# A minibinder for a B30.2/SPRY domain: changes at the interface

The target was a B30.2/SPRY domain-containing protein from the fish group Percomorphaceae, possibly just one domain of it. Its site was a patch of loops and strands, approached by a 63-residue minibinder. All structures and binding effects described here were computed rather than measured.

Target sequence: ILCCFGMTGHTRLHEMFNSYQLTIDPNTVYKWIQLSDSNREVMRLNAQQPYPDHPERFDRPQLLCTDGLTGPCYWEVEWSGYVSIAVSYKGIKRRGHSDDCLFGLNSQSWSLDCSYSYSVLHNNTETFIPKDVVSNRVAVYVDHPAGTLSFYNIFLDSLIHLHTFNTTFTEPLYPGFGVWSHNSSILDIEQL

Starting binder: MLTLEEAAEKARKKYPQITGLKPTPDGEVHEGRSASGRRIFLDPAFADDDDNFREAFAFTSDL

This is the structural model for those sequences.
Amino acid sequence: ILCCFGMTGHTRLHEMFNSYQLTIDPNTVYKWIQLSDSNREVMRLNAQQPYPDHPERFDRPQLLCTDGLTGPCYWEVEWSGYVSIAVSYKGIKRRGHSDDCLFGLNSQSWSLDCSYSYSVLHNNTETFIPKDVVSNRVAVYVDHPAGTLSFYNIFLDSLIHLHTFNTTFTEPLYPGFGVWSHNSSILDIEQL
Amino acid sequence: MLTLEEAAEKARKKYPQITGLKPTPDGEVHEGRSASGRRIFLDPAFADDDDNFREAFAFTSDL
Repeated sequence: ILCCFGMTGHTRLHEMFNSYQLTIDPNTVYKWIQLSDSNREVMRLNAQQPYPDHPERFDRPQLLCTDGLTGPCYWEVEWSGYVSIAVSYKGIKRRGHSDDCLFGLNSQSWSLDCSYSYSVLHNNTETFIPKDVVSNRVAVYVDHPAGTLSFYNIFLDSLIHLHTFNTTFTEPLYPGFGVWSHNSSILDIEQL
Repeated sequence: MLTLEEAAEKARKKYPQITGLKPTPDGEVHEGRSASGRRIFLDPAFADDDDNFREAFAFTSDL
């Protein structure tokens, strides 16, 4: 497992070196998603938050992080409810009710959708992952130069592989999250 | 907040093209199919707001 600082010549499937620290871009956050005081949680609510209008803000219950990734990066999240754990090009559409603004429903984005089951989505193609949801913790590994994006369920300090996309990334990749059902959440996003 | 059944009945009346609405295995929402056959989810927590009823349908742009 590699982090943003690169592989040091050691590759162990069961080793975790460092998790990349994500920073949420508050200008992208949907008005009905709450950021916690700790900046460690986002949650979908039925109450509009007092965010100023911004051209980068999604009209759907989604958000992006601030950093566009161009190298190998690894991060972990804890989720609850019905969520999307995604990467996207920056140019993904922010407004409207079309597929172009939803993670995984367009060519701009890739998503692991988590709930009672796992599915992965890219370019509006959904693939069911026939593996049990054994924990609410997911790891993401992007190797941008290699064109790979992998998702894992974390259970008892082990990584259970869910899916790997193989493609060519032509732009920096931004981590993103969707929180769809009421009280769905992503926790510990900034934890190292 | 509407029950799962109340939300489903409201959805069927407003969008008769939706089919197959039934509770998800975890009982949290309904799942079904849009007119084009895409999987949709209906969250009753958002079903009370007639002006924003589309918000009750997670994960899809299409009904």

The site offered aromatic surfaces (target Tyr82, Tyr116, Trp180 and His182), acids (Asp99, Asp113 and Glu126) and bases (Arg44 and Arg60). Each variant was built on and compared with the baseline, the best design up to that point. Mutations always refer to the binder.

## The binder's strands and neighbouring loops

The first variant, p.Glu31Trp/p.Asp43Gln, was predicted to bind far more weakly. Strand residue Glu31 had hydrogen-bonded to target Tyr116, while loop residue Asp43 had rested against target Ser181 and hydrogen-bonded to His182. The variant could not be placed reliably on the target. Losing either carboxylate, or adding the bulky indole, might have been responsible.

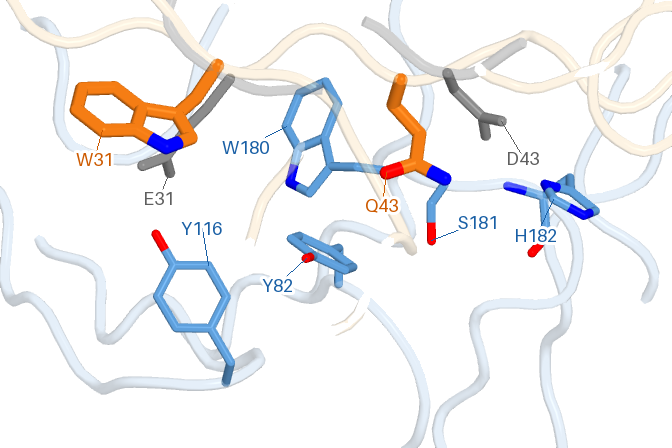
The p.Glu31Trp/p.Asp43Gln variant laid onto the earlier pose near target Tyr116, Ser181 and His182, with old side chains gray, new ones orange and target residues blue. Here and below, any dashes link polar atoms that lie close in one sampled model; only those that persist from model to model count as bonds in the text.

With p.Thr24Tyr/p.Asp26Leu, predicted binding was greatly reduced. Both original loop residues had hydrogen-bonded to target Tyr82, and Thr24 also lay against Tyr116. No dependable binding mode emerged. Leucine cannot make a side-chain hydrogen bond, and tyrosine carries its hydroxyl much farther out than threonine, so both bonds were plausibly lost.

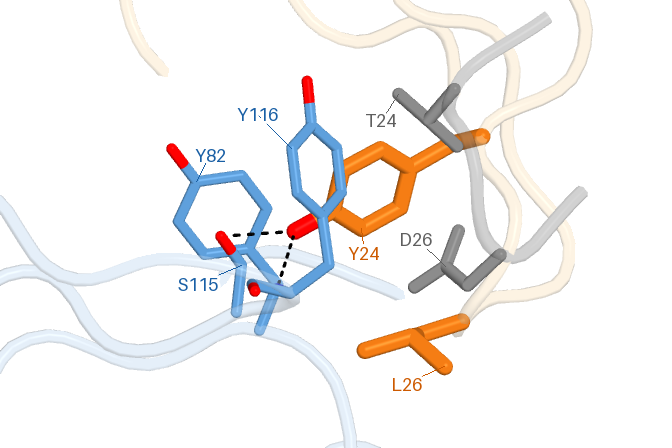
The p.Thr24Tyr/p.Asp26Leu mutations beside target Tyr82 and Tyr116.

The p.Glu31Tyr/p.Arg38Asp variant was much less likely to bind, by the model, and its position was uncertain. Besides replacing the glutamate that bonded to target Tyr116, it turned the second-strand salt-bridge partner of target Asp99 into an acid. Repulsion was a reasonable suspect, though neither mutation was tested alone.

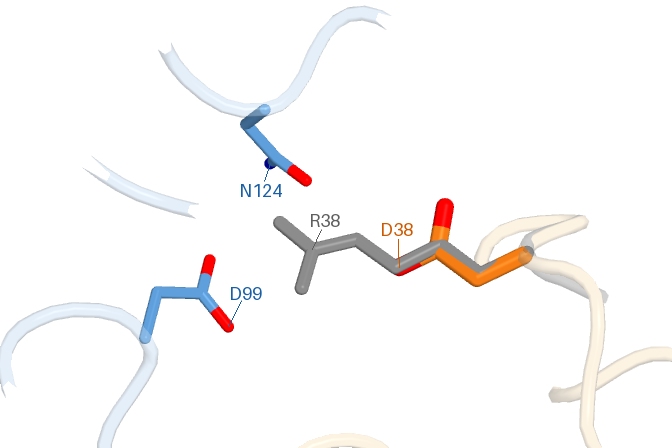
The p.Arg38Asp mutation laid onto the earlier pose near target Asp99 and Asn124.

Next, p.Arg38Phe/p.Arg39Leu was predicted to weaken binding severely. Arg38 had paired with target Asp99, whereas Arg39 only grazed target Tyr116 and Glu126. The variant had no trustworthy placement, perhaps because two hydrophobic residues offered nothing to these acids.

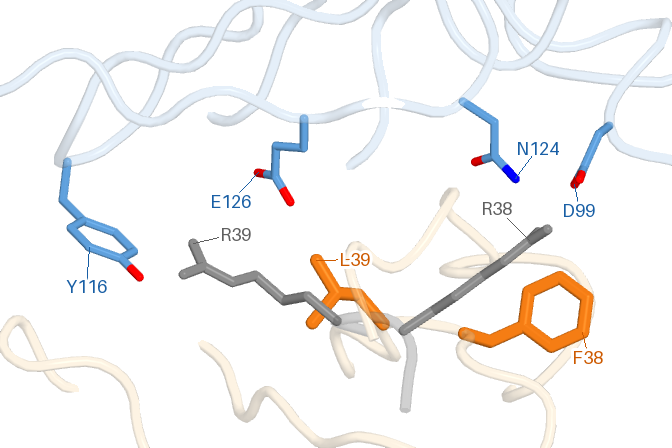
The p.Arg38Phe/p.Arg39Leu mutations laid onto the earlier pose near target Asp99, Tyr116 and Glu126.

Predicted binding was also sharply reduced by p.Thr24Met/p.Asp26Leu. Flexible methionine and branched leucine replaced the two polar groups bonded to target Tyr82, and the complex was again unresolved. Since both variants at this loop contained Leu26, they did not reveal whether position 24 alone could tolerate change.

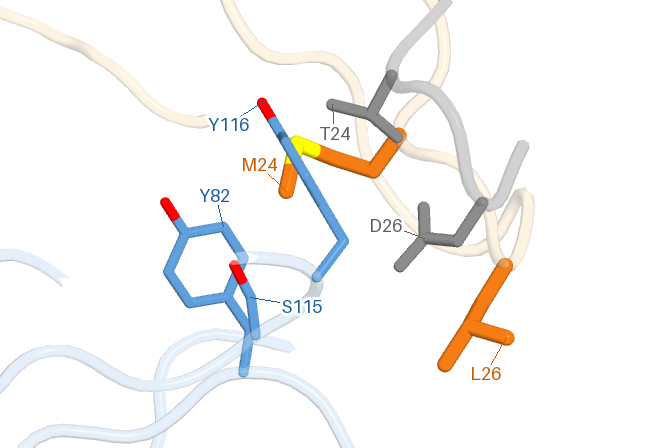
The p.Thr24Met/p.Asp26Leu mutations beside target Tyr82 and Tyr116.

The p.Arg38His/p.Asp43Thr variant was predicted to bind more weakly. His38 hydrogen-bonded to target Asp99 and Asn124 in place of the salt bridge. Thr43 still touched target Ser181 but gave up the bonds to His182. Nearby, binder Ala45 lost its backbone bond to target Asn46, and binder Phe46 left target Arg44 and His182, suggesting that the loop had loosened. The starting design remained the baseline.

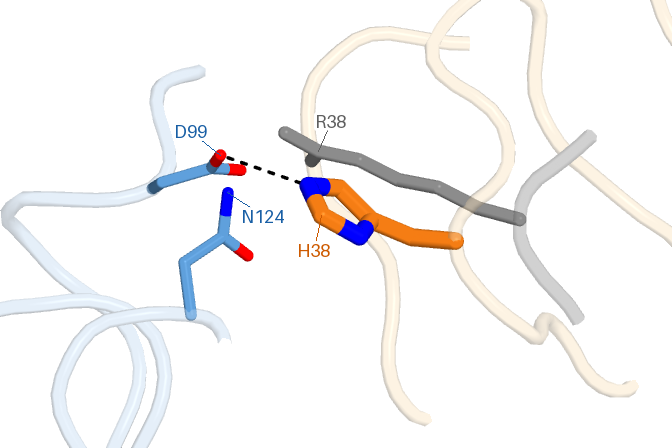
The p.Arg38His mutation beside target Asp99 and Asn124.

## The binder's C-terminal loop and the surfaces around target Trp180

With p.Phe59Arg/p.Ser61Gln, predicted binding was improved, and this variant became the baseline. Phe59 had lain against target Tyr82 and Trp180. Arg59 kept the Trp180 contact while forming a salt bridge with target Asp113 and hydrogen bonds to Ser84 and the Phe103 backbone. Gln61 surrendered serine's hydrogen bond to target Asp99 and only skimmed Asp99 and Leu102. The contacts pointed to arginine, which combines a long nonpolar stem with a charged tip, but the two mutations were not separated.

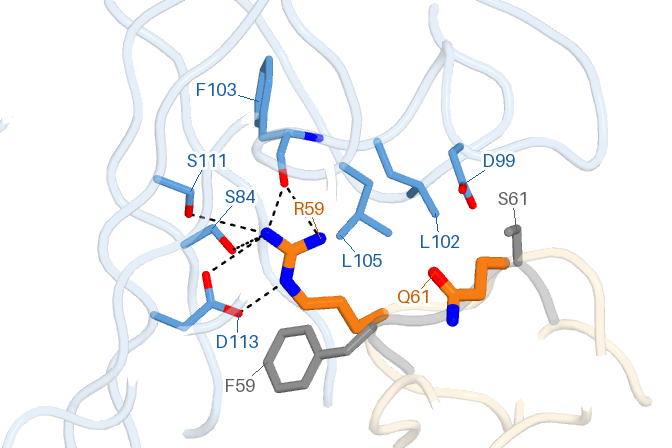
The p.Phe59Arg/p.Ser61Gln mutations near target Ser84, Asp99, Phe103 and Asp113.

The p.Arg39Ala/p.Phe46Ile variant was far less likely to bind, by the model. In the new baseline, Arg39 hydrogen-bonded to target Tyr116 and Ser119 and formed a salt bridge with Glu126. Phe46 lay across target Arg44, Leu45, Asn46 and His182. Alanine lacks arginine's reach and charge, and isoleucine lacks a flat ring. Either loss might explain why no convincing complex formed.

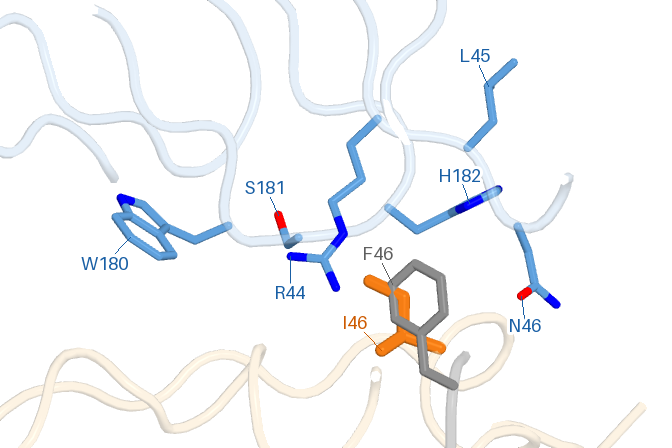
The p.Phe46Ile mutation near target Arg44, Leu45, Asn46 and His182.

Predicted binding was essentially unchanged by p.Ala58Leu/p.Asp62Val, which was not kept. Leu58 extended alanine's contact with target Trp180 to Ser181, which binder Phe46 now also touched. Asp62 had only brushed target His97, and Val62 found no lasting partner. Binder Glu55 lost its bonds to target Tyr30 and Arg44, possibly offsetting the added packing.

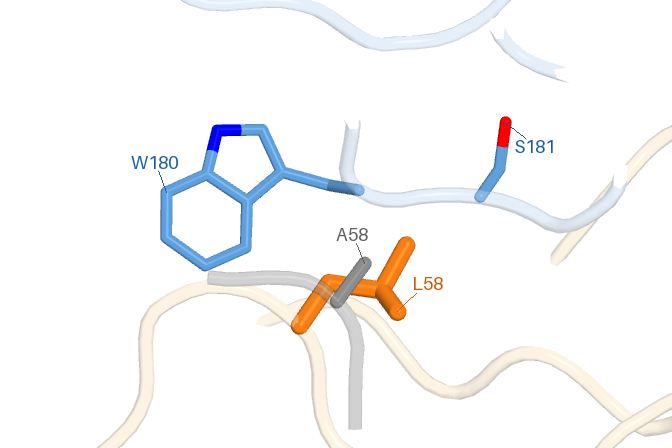
The p.Ala58Leu mutation beside target Trp180 and Ser181.

For p.Pro25Trp/p.Arg59Leu, the model predicted much weaker binding. Pro25 had sat against target Tyr116, and tryptophan brought bulk while removing proline's backbone restraint. Leucine could not reproduce Arg59's bonds to target Ser84, Phe103 and Asp113. The variant's placement was unreliable, and either mutation could have contributed.

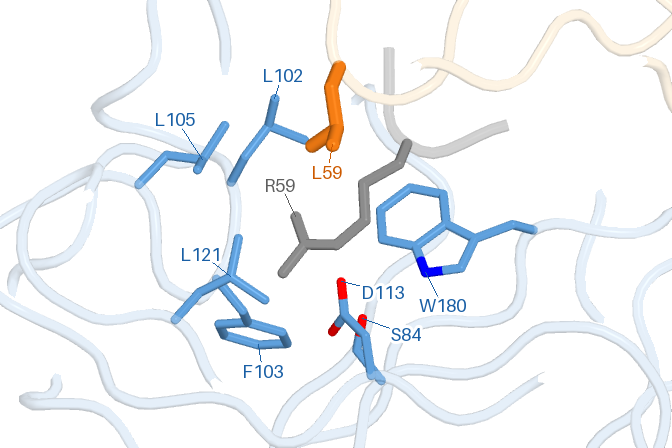
The p.Arg59Leu mutation near target Ser84, Phe103, Asp113 and Trp180.

The p.Phe41Met/p.Ala58Phe variant was predicted to strengthen binding and was carried forward. Met41, on the second strand, preserved the contact with target Tyr82. Phe58 spanned target Tyr82, Trp180 and Ser181, where alanine had reached only Trp180. Binder Glu55 lost the same bonds as in the Leu58 variant, so the ring's broader coverage may have made the difference, although Met41 could have helped.

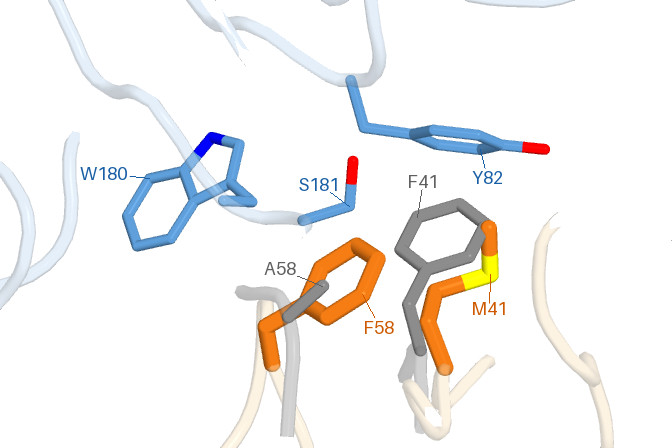
The p.Phe41Met/p.Ala58Phe mutations beside target Tyr82, Trp180 and Ser181.

Predicted binding was greatly reduced by p.Phe58Tyr/p.Gln61Leu. Tyr58 kept the ring contacts and added hydrogen bonds to the backbone of target Trp180 and Ser181. Leu61 touched target His97 and Ser98, whereas Gln61 had touched Arg60 and His97. Binder Glu55 regained its bond to target Tyr30, and binder Asp43 left target Ser181. These contacts did not explain so large a decline.

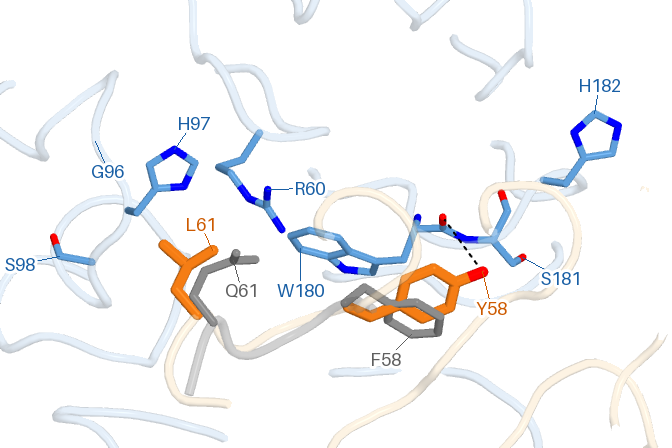
The p.Phe58Tyr/p.Gln61Leu mutations near target Arg60, His97, Ser98, Trp180 and Ser181.

## The binder's contacts with target Tyr82 and His182

The p.Met41Arg/p.Asp43Glu variant was predicted to bind far more weakly. It put a charge where methionine had leaned on target Tyr82 and lengthened the acid bonded to target His182. No reliable arrangement was found. Aspartate's short reach may matter, since glutamine, threonine and glutamate all appeared in variants with reduced predicted binding, though always alongside another mutation.

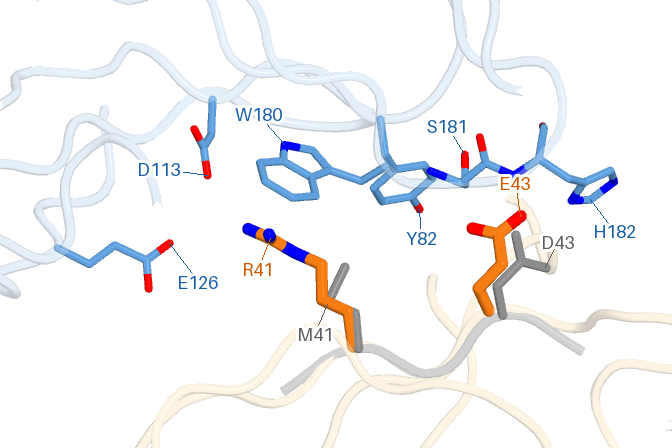
The p.Met41Arg/p.Asp43Glu variant laid onto the earlier pose near target Tyr82, Ser181 and His182.

The p.Met41Phe/p.Thr60Asn variant was more likely to bind, by the model, and became the baseline. The restored Phe41 met target Tyr82, as methionine had. Loop residue Thr60 had lightly touched target Asp99 and Leu102, and Asn60 just reached Leu105. The clearer gains lay elsewhere: binder Arg38 settled against target Asn124, and binder Arg59 gained hydrogen bonds to target Ser84 and Ser111. This suggested an indirect adjustment that could not be assigned to either mutation.

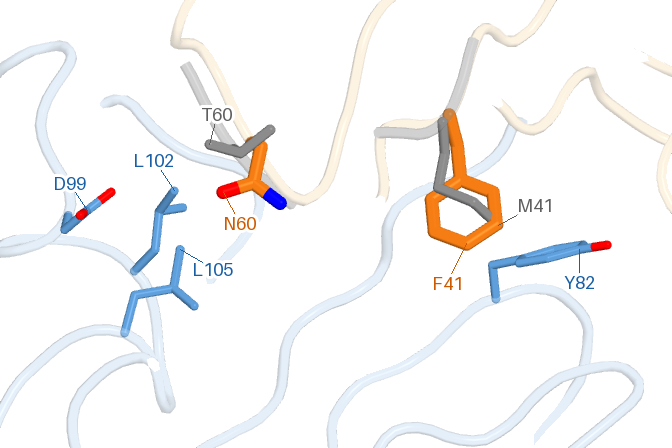
The p.Met41Phe/p.Thr60Asn mutations near target Tyr82, Asp99, Leu102 and Leu105.

With p.Asp26Gln/p.Phe46His, predicted binding was reduced, and the baseline stood. Gln26 lay against target Tyr116 instead of hydrogen-bonding to Tyr82. His46 kept target Arg44 and hydrogen-bonded to Asn46, but lost phenylalanine's contacts with Ser181 and His182. The new interactions apparently did not repay those losses.

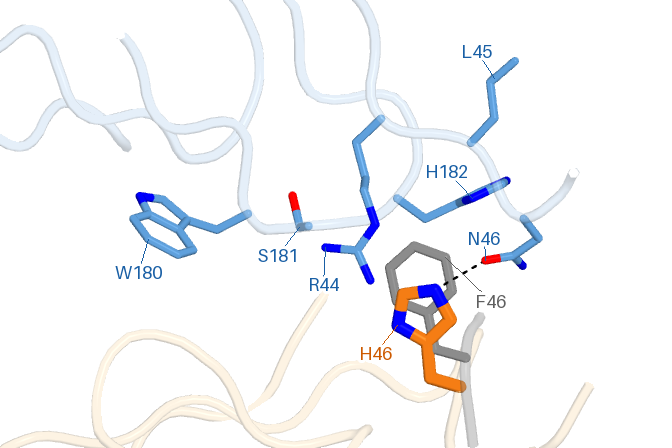
The p.Asp26Gln/p.Phe46His mutations, shown at position 46 near target Arg44, Asn46, Ser181 and His182.

## The whole interface

The best design differed from the start by p.Ala58Phe/p.Phe59Arg/p.Thr60Asn/p.Ser61Gln, with position 41 back at phenylalanine. It was predicted to bind much more tightly than the starting binder, and its interface was modelled with confidence.

Final binder: MLTLEEAAEKARKKYPQITGLKPTPDGEVHEGRSASGRRIFLDPAFADDDDNFREAFFRNQDL

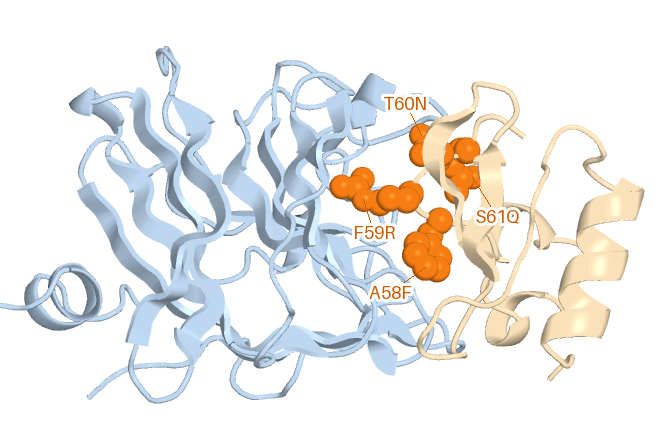
The final complex, with the target pale blue, the binder pale orange and side chains that differ from the start as orange spheres.

Because mutations came in pairs, the preferences at single positions remained inferences. The predictions favored nonpolar cover for target Tyr82 and Trp180, supplied by binder Phe41 and Phe58, and a phenyl ring at binder position 46 beside target Arg44 and His182. They favored arginines at binder positions 38, 39 and 59, facing target Asp99, Glu126 and Asp113 respectively. They also favored keeping the binder's short polar residues, Thr24 and Asp26 for target Tyr82 and Asp43 for His182, with binder Pro25 and Glu31 against target Tyr116. Asn60 and Gln61 were retained without a clear role of their own.

The predictions argued against removing those arginines, enlarging the short hydrogen-bonding residues or making them hydrophobic, placing a charge at position 41, and combining Tyr58 with Leu61.